Design review of a minibinder against ErpA

The target is ErpA, an iron-sulfur cluster insertion protein from Alphaproteobacteria. The site takes in one face of a helix, a neighbouring strand available for backbone pairing, and the strands and loops around them.

Target sequence, possibly a single domain of the protein: MNDIKITDIAASHILKLLEKESENNAFRIEVKGGGCSGFQYEFSLTNNVEKSDIEFVHNGAKVIIDDMSINYLKGSVVDYTDTLLESSFKIENPNASSSCGCGVSFTI

Starting binder, 73 residues: SAYRILDMREKRDEKGQPVYVLDLVRRRNPNTEILRQLYFMIEGDRVRVLFEGRVRDFSIREFFRFMYRLLNN

Modelled complex:
Amino acid sequence: MNDIKITDIAASHILKLLEKESENNAFRIEVKGGGCSGFQYEFSLTNNVEKSDIEFVHNGAKVIIDDMSINYLKGSVVDYTDTLLESSFKIENPNASSSCGCGVSFTI
Amino acid sequence: SAYRILDMREKRDEKGQPVYVLDLVRRRNPNTEILRQLYFMIEGDRVRVLFEGRVRDFSIREFFRFMYRLLNN
Repeated sequence: MNDIKITDIAASHILKLLEKESENNAFRIEVKGGGCSGFQYEFSLTNNVEKSDIEFVHNGAKVIIDDMSINYLKGSVVDYTDTLLESSFKIENPNASSSCGCGVSFTI
Repeated sequence: SAYRILDMREKRDEKGQPVYVLDLVRRRNPNTEILRQLYFMIEGDRVRVLFEGRVRDFSIREFFRFMYRLLNN
């Protein structure tokens, strides 16, 4: 497994959310589904890190990914988009484009 | 479990109208809160809400009732 990349903008927003918390110290990304229609991601704030979890740190922002989800996320970039029409975390996942005969598209 | 507002921002749409973005958290277990976003805009006496991939159009009264249930349920 090579790196998960976390952009400066994503790290900054993660820290902003965590600063407003007293109990949670990490941002969790979980793959909830995948296939021809794209991957479904869930984002959460947590204070629980399991031994099997993989931790990535950028600019002090901790990102936690479970050992099942990491298989789907390797090589991905965790970004944050703050445009006129969208203010959300965005996963740029190379694995989402290669799985089925119909292709796997990135979903929001 | 009820949602809690973690952060609120004001943005502008292409017509210069305010769009409000809420970062919401809801307890999943003692150690984890799920993160969601809610967008709303007010046009006259109507409120358009985008939440969990669904667009809803409310009166002002309906919007307050919706928000009350979201934050207290």

Every structure and binding outcome described here comes from computational prediction, not measurement.

At the start, the binder's third strand pairs with the backbone of ErpA's Phe43 and Leu45. Its first and second strands meet the target helix around Leu17, and its sheet extends toward the target segment from Asp82 to Phe89. Each variant is made from the best design so far, called the parent, and compared with it.

Variant 1. Phenylalanine goes in place of Leu6, a first-strand residue that rests against ErpA's Leu17, Lys20 and Glu21. Predicted affinity falls, and leucine stays. The ring keeps those neighbours and reaches target Leu45, but the binder's adjacent Asp7 loses its salt bridge to target Lys16 and its packing against Lys20. The larger side chain may disturb the fit along the helix.

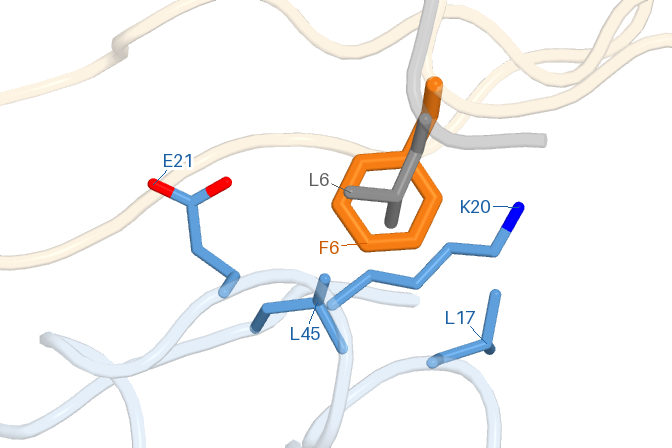
Phenylalanine (orange) in place of binder Leu6 (gray), with ErpA's Leu17, Lys20, Glu21 and Leu45 in blue. Each close-up shows one of several predicted models, with close polar atoms joined by dashes; a bond that most other predictions lack is treated as absent in the text.

Variant 2. The swap is glutamate in place of Asp13, which lies on the first strand and only grazes ErpA's Leu84. Predicted affinity is about the same, so the parent stands. Glutamate brushes target Leu84 and Leu85, probably too lightly to matter.

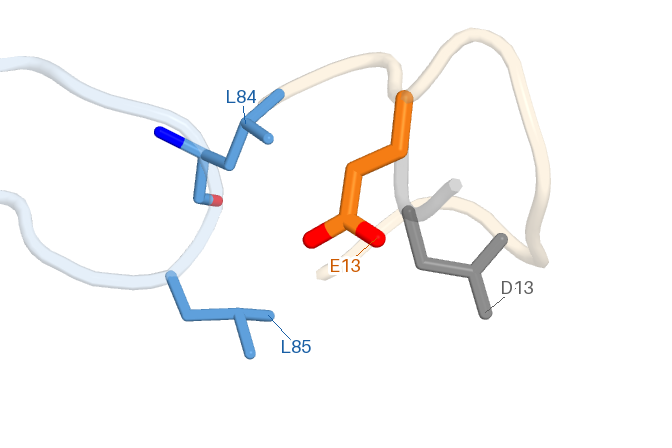
Glutamate in place of binder Asp13, with ErpA's Leu84 and Leu85.

Variant 3. The third strand takes glutamine in place of Glu33, which pairs with the backbone of ErpA's Leu45, hydrogen-bonds to its Asn24 and sits near its similarly charged Glu21. Predicted affinity hardly moves, and the swap is not kept. Glutamine preserves the pairing and hydrogen-bonds to target Glu21, Glu23 and Asn24. Relieving the repulsion seems insufficient, perhaps because the new bonds merely replace bonds to water.

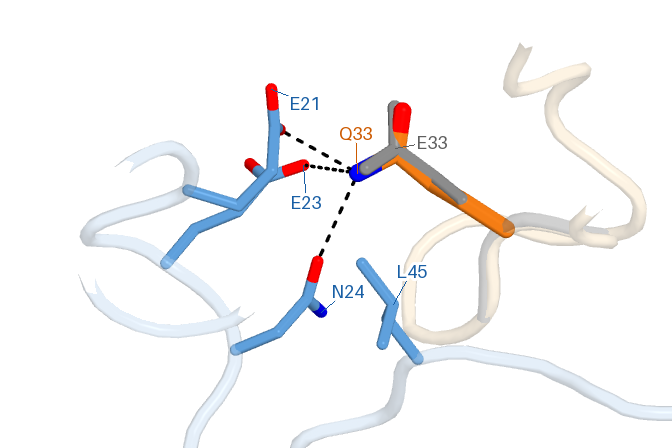
Glutamine in place of binder Glu33, with ErpA's Glu21, Glu23, Asn24 and Leu45.

Variant 4. This variant has asparagine in place of Arg12, a first-strand residue in marginal contact with ErpA's Leu84. No clear change in affinity is predicted, and arginine remains. Asparagine is just as peripheral, which may explain the result, although the binder's Val21 now meets target Ser87.

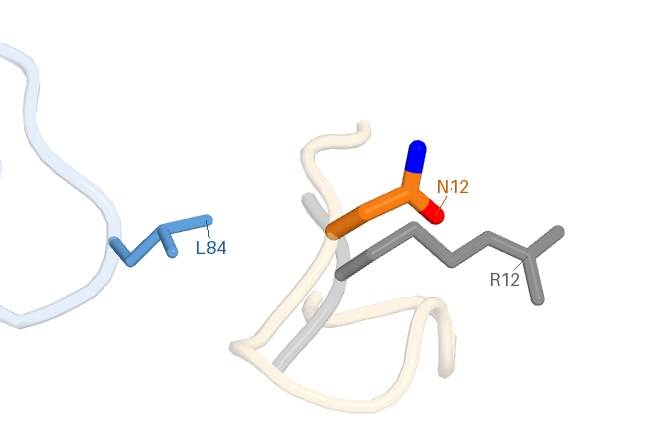
Asparagine in place of binder Arg12, with ErpA's Leu84.

Variant 5. Arginine in place of Asp13 reverses the charge of a side chain that skims ErpA's Leu84. Predicted affinity stays level, and the parent is retained. Arginine engages that leucine no more closely. Elsewhere, binder Val21 meets target Ser87 and binder Asp23 hydrogen-bonds to target His13, apparently to little effect.

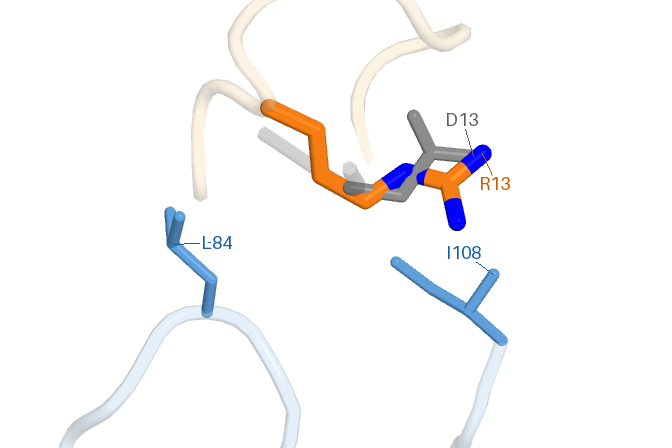
Arginine in place of binder Asp13, with the old binder overlaid on the new pose and ErpA's Leu84 and Ile108 shown.

Variant 6. Leucine goes in place of Asn31, in the loop before the third strand. The asparagine lies against ErpA's Asn47 and Asn48, while its backbone hydrogen-bonds to target Thr46 and Asn47. Predicted affinity is far lower, and the swap is dropped. Leucine retains the backbone bonds and loses only the packing against target Asn47, so the contacts hardly explain so large a fall. Asparagine may support a turn shape that leucine adopts poorly.

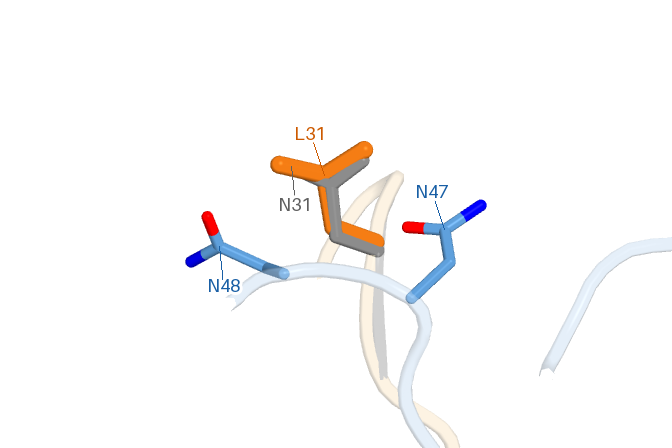
Leucine in place of binder Asn31, with ErpA's Asn47 and Asn48.

Variant 7. Isoleucine in place of Asp13 puts a hydrophobic side chain where the acid lightly touches ErpA's Leu84. Predicted affinity is essentially unchanged, and aspartate stays. The contact remains faint. With acidic, basic and hydrophobic residues all faring alike, this position probably lies too far out to contribute.

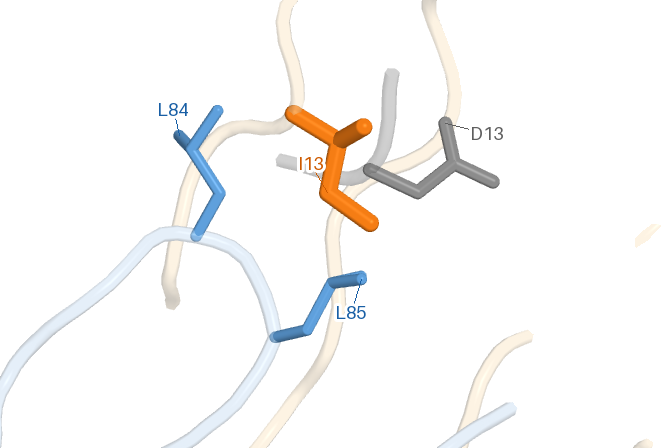
Isoleucine in place of binder Asp13, with ErpA's Leu84 and Leu85.

Variant 8. The swap is glycine in place of Tyr39, a third-strand residue that hydrogen-bonds to the backbone of ErpA's Ser87. It is expected to enhance affinity, and this design becomes the parent. Glycine gives up that bond and only grazes target Leu85, while binder Val21 meets target Ser87 and binder Asp23 bonds to target His13. The same gains brought no benefit in variant 5, so a likelier reason is that removing the bulky ring lets this target segment settle against the sheet.

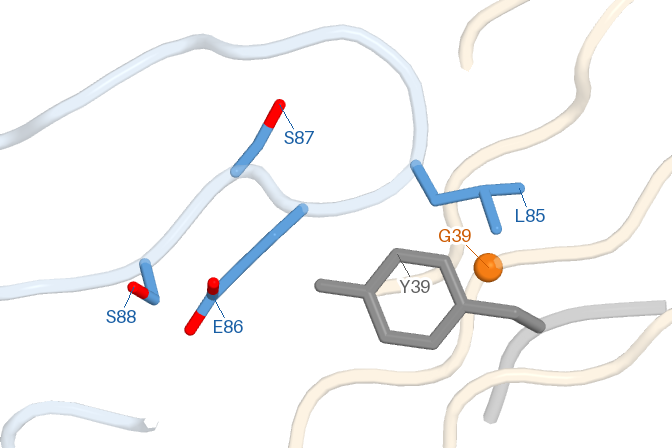
Glycine in place of binder Tyr39, with ErpA's Leu85, Glu86, Ser87 and Ser88.

Variant 9. The third strand takes leucine in place of Glu33 and serine in place of Gln37. The glutamate sits near ErpA's Glu21 and bonds to its Asn24 and Leu45; the glutamine bonds to the backbone of target Ser87 and touches Ser88. Predicted affinity rises, and both swaps pass into the new parent. Leucine keeps the strand pairing and lies against target Glu21, while serine keeps the Ser87 bond but loses the Ser88 contact. Trading repulsion for nonpolar packing may help in a way that glutamine at position 33 did not, but neither swap can be credited alone.

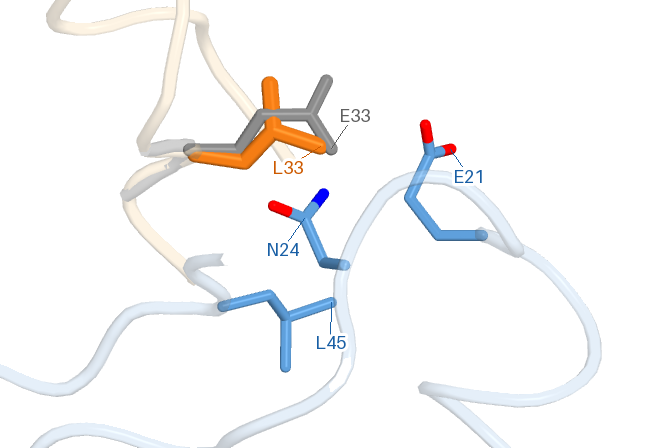
Leucine in place of binder Glu33, with ErpA's Glu21, Asn24 and Leu45.

Variant 10. Glutamate goes in place of Asp7, the first-strand acid that forms salt bridges with ErpA's Lys16 and Lys20. Predicted affinity is lower, so aspartate is kept. Glutamate still touches target Lys20 but bridges to neither lysine, and binder Asp23 loses its bond to target His13. The extra methylene probably carries the charge out of position.

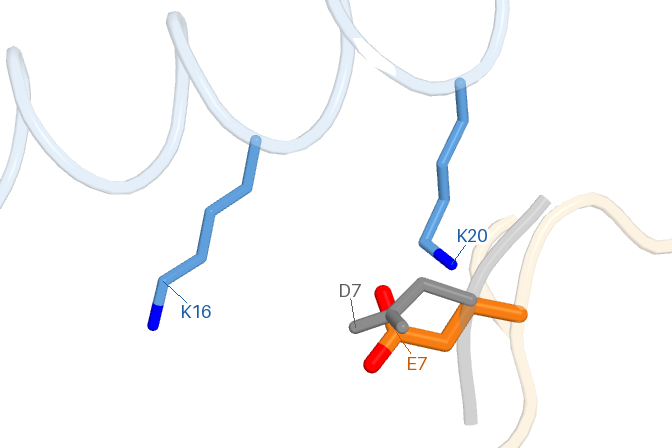
Glutamate in place of binder Asp7, with ErpA's Lys16 and Lys20.

Variant 11. This variant combines phenylalanine in place of Lys11 with methionine in place of Arg28. The first-strand lysine forms a salt bridge with ErpA's Asp82 and hydrogen-bonds to its Thr83, Leu84 and Ser87. The second-strand arginine bridges to target Glu30 and Glu42, close to Lys32. The pair is expected to reduce affinity and is not carried forward. Phenylalanine merely rests against target Asp82, and methionine finds no lasting partner. Losing charge pairing is the likely cost, even though binder Arg9 takes over the bridge to Asp82. Each swap's share is unknown.

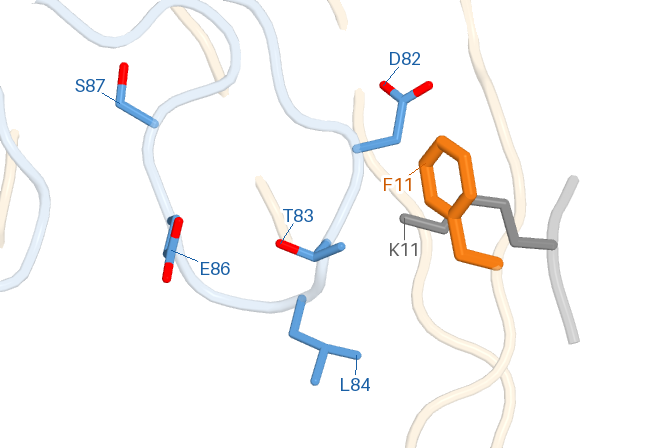
Phenylalanine in place of binder Lys11, with ErpA's Asp82, Thr83, Leu84, Glu86 and Ser87.

Variant 12. Alanine in place of Gly39 adds a methyl group where the binder just brushes ErpA's Leu85. Predicted affinity is much the same, and glycine remains. Alanine makes no stable target contact. Binder Lys11, Asp13 and Val19 lose interactions with target Leu84, while binder Glu14 gains contact there and Arg9 bridges to target Asp82. These shifts may cancel, and there seems to be room for a small side chain.

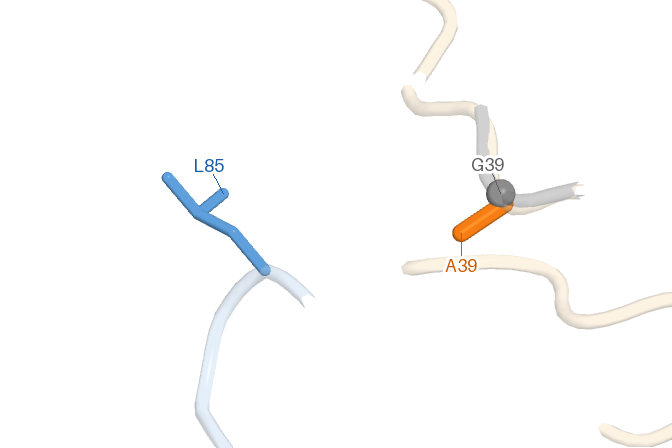
Alanine in place of binder Gly39, with ErpA's Leu85.

Variant 13. The swaps are aspartate in place of Leu33 and tyrosine in place of Phe40, both on the third strand. The leucine lies against ErpA's Glu21, and the phenylalanine scarcely reaches its Leu85. Predicted affinity falls, leaving the parent as it is. Aspartate keeps the strand pairing and bonds to target Asn24 but returns a negative charge beside Glu21, while tyrosine grazes target Ile108. Renewed repulsion and lost packing are plausible causes, though contacts around target Leu84 also loosen and the swaps are not separated.

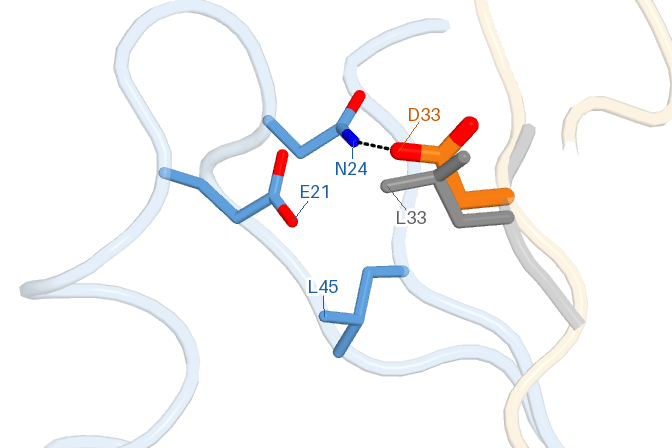
Aspartate in place of binder Leu33, with ErpA's Glu21, Asn24 and Leu45.

Variant 14. Serine goes in place of Gly39, at the fringe of ErpA's Leu85. Predicted affinity holds steady, and the swap is not adopted. Serine sits against that leucine and hydrogen-bonds to its backbone, but binder Lys11 and Val19 lose interactions with target Leu84. Since glycine, alanine and serine fare alike, small size seems to matter more here than a particular bond.

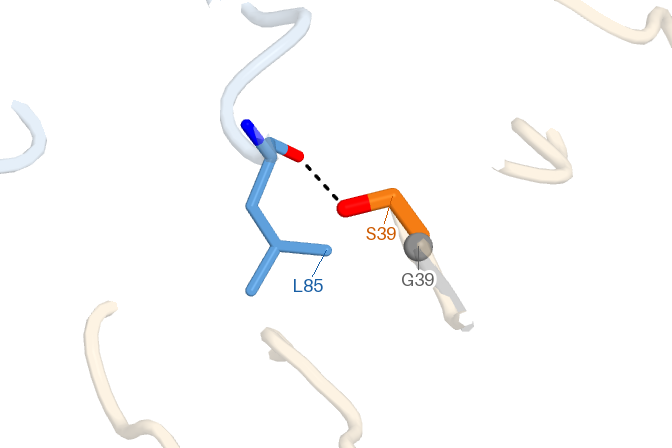
Serine in place of binder Gly39, with ErpA's Leu85.

Variant 15. The fourth strand takes valine in place of Leu50, which contacts ErpA's Leu85 and Glu86. There is little difference in predicted affinity, and leucine stays. The shorter valine retains only target Leu85, suggesting that the Glu86 contact adds little.

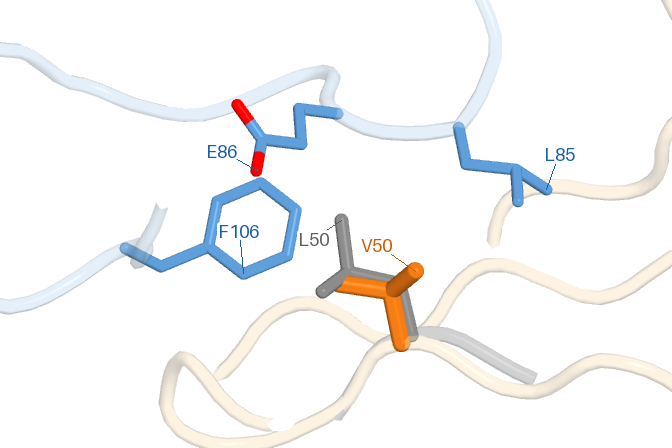
Valine in place of binder Leu50, with ErpA's Leu85, Glu86 and Phe106.

Variant 16. This variant has tyrosine in place of Phe40 and leucine in place of Arg48. The phenylalanine skims ErpA's Leu85, and the fourth-strand arginine leans on it. Predicted affinity is about level, and neither swap is kept. Each new residue meets that leucine much as the old one did. Unless the swaps offset each other, tyrosine is tolerated, which points toward the aspartate as the liability in variant 13.

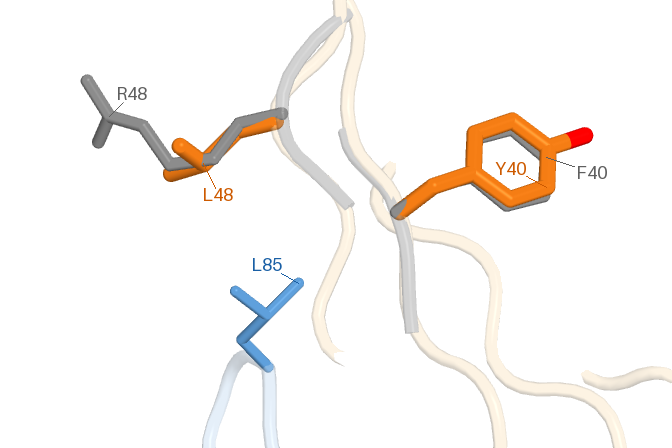
Leucine in place of binder Arg48 and tyrosine in place of Phe40, with ErpA's Leu85.

Variant 17. Histidine goes in place of Val21, a second-strand residue that touches ErpA's Ser87. Predicted affinity is higher, and the swap is kept. Histidine hydrogen-bonds to the backbone of target Leu84 and lies along Leu85, Glu86 and Ser87. Binder Lys11 gives up its hydrogen bonds to target Leu84 and Ser87 and settles against Thr83. A flat ring with polar nitrogens probably suits this segment because it can both cover the surface and bond to exposed backbone.

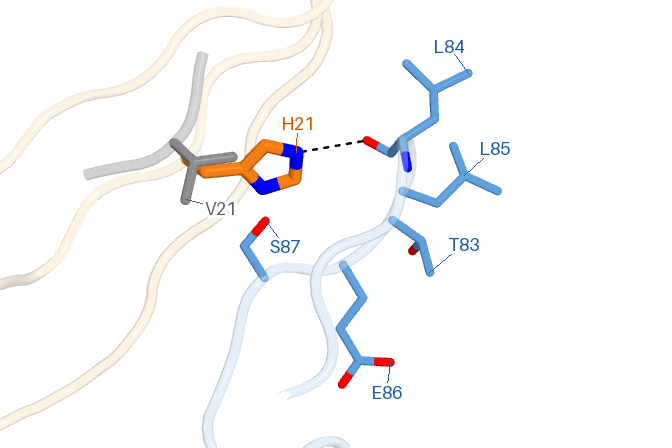
Histidine in place of binder Val21, with ErpA's Thr83, Leu84, Leu85, Glu86 and Ser87.

Variant 17 is the best design overall, with predicted affinity far higher than at the start and a confidently modelled interface. It carries histidine in place of Val21, leucine in place of Glu33, serine in place of Gln37 and glycine in place of Tyr39.

Final binder: SAYRILDMREKRDEKGQPVYHLDLVRRRNPNTLILRSLGFMIEGDRVRVLFEGRVRDFSIREFFRFMYRLLNN

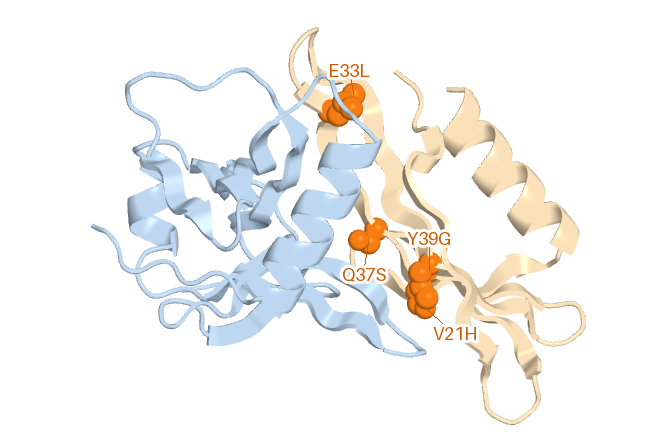
The whole final complex, with ErpA in pale blue, the binder in pale orange and the side chains that differ from the start as orange spheres.

Against ErpA, the predictions favor a binder strand paired with target Phe43 and Leu45, entered through a loop that keeps Asn31. On that strand, binder Leu35, which was never varied, sits among target Leu17, Phe27, Phe43 and Phe89. Nonpolar Leu33, beside target Glu21, is favored in combination with the small, polar Ser37. Around this core the models favor matched charges: the binder's short Asp7 for target Lys16 and Lys20 and, on evidence from a joint swap, its Lys11 for target Asp82 and Arg28 for target Glu30 and Glu42. Facing the target segment from Leu84 to Ser87, they favor a hydrogen-bonding ring at binder position 21 and a small residue at 39.

The predictions argue against leucine at binder position 31 above all, and also against phenylalanine at 6, a longer acid at 7, tyrosine at 39, hydrophobic residues at 11 and 28 together, and probably an acid at 33. Binder positions 12, 13, 40, 48 and 50 appear to tolerate the swaps tried, with no predicted gain.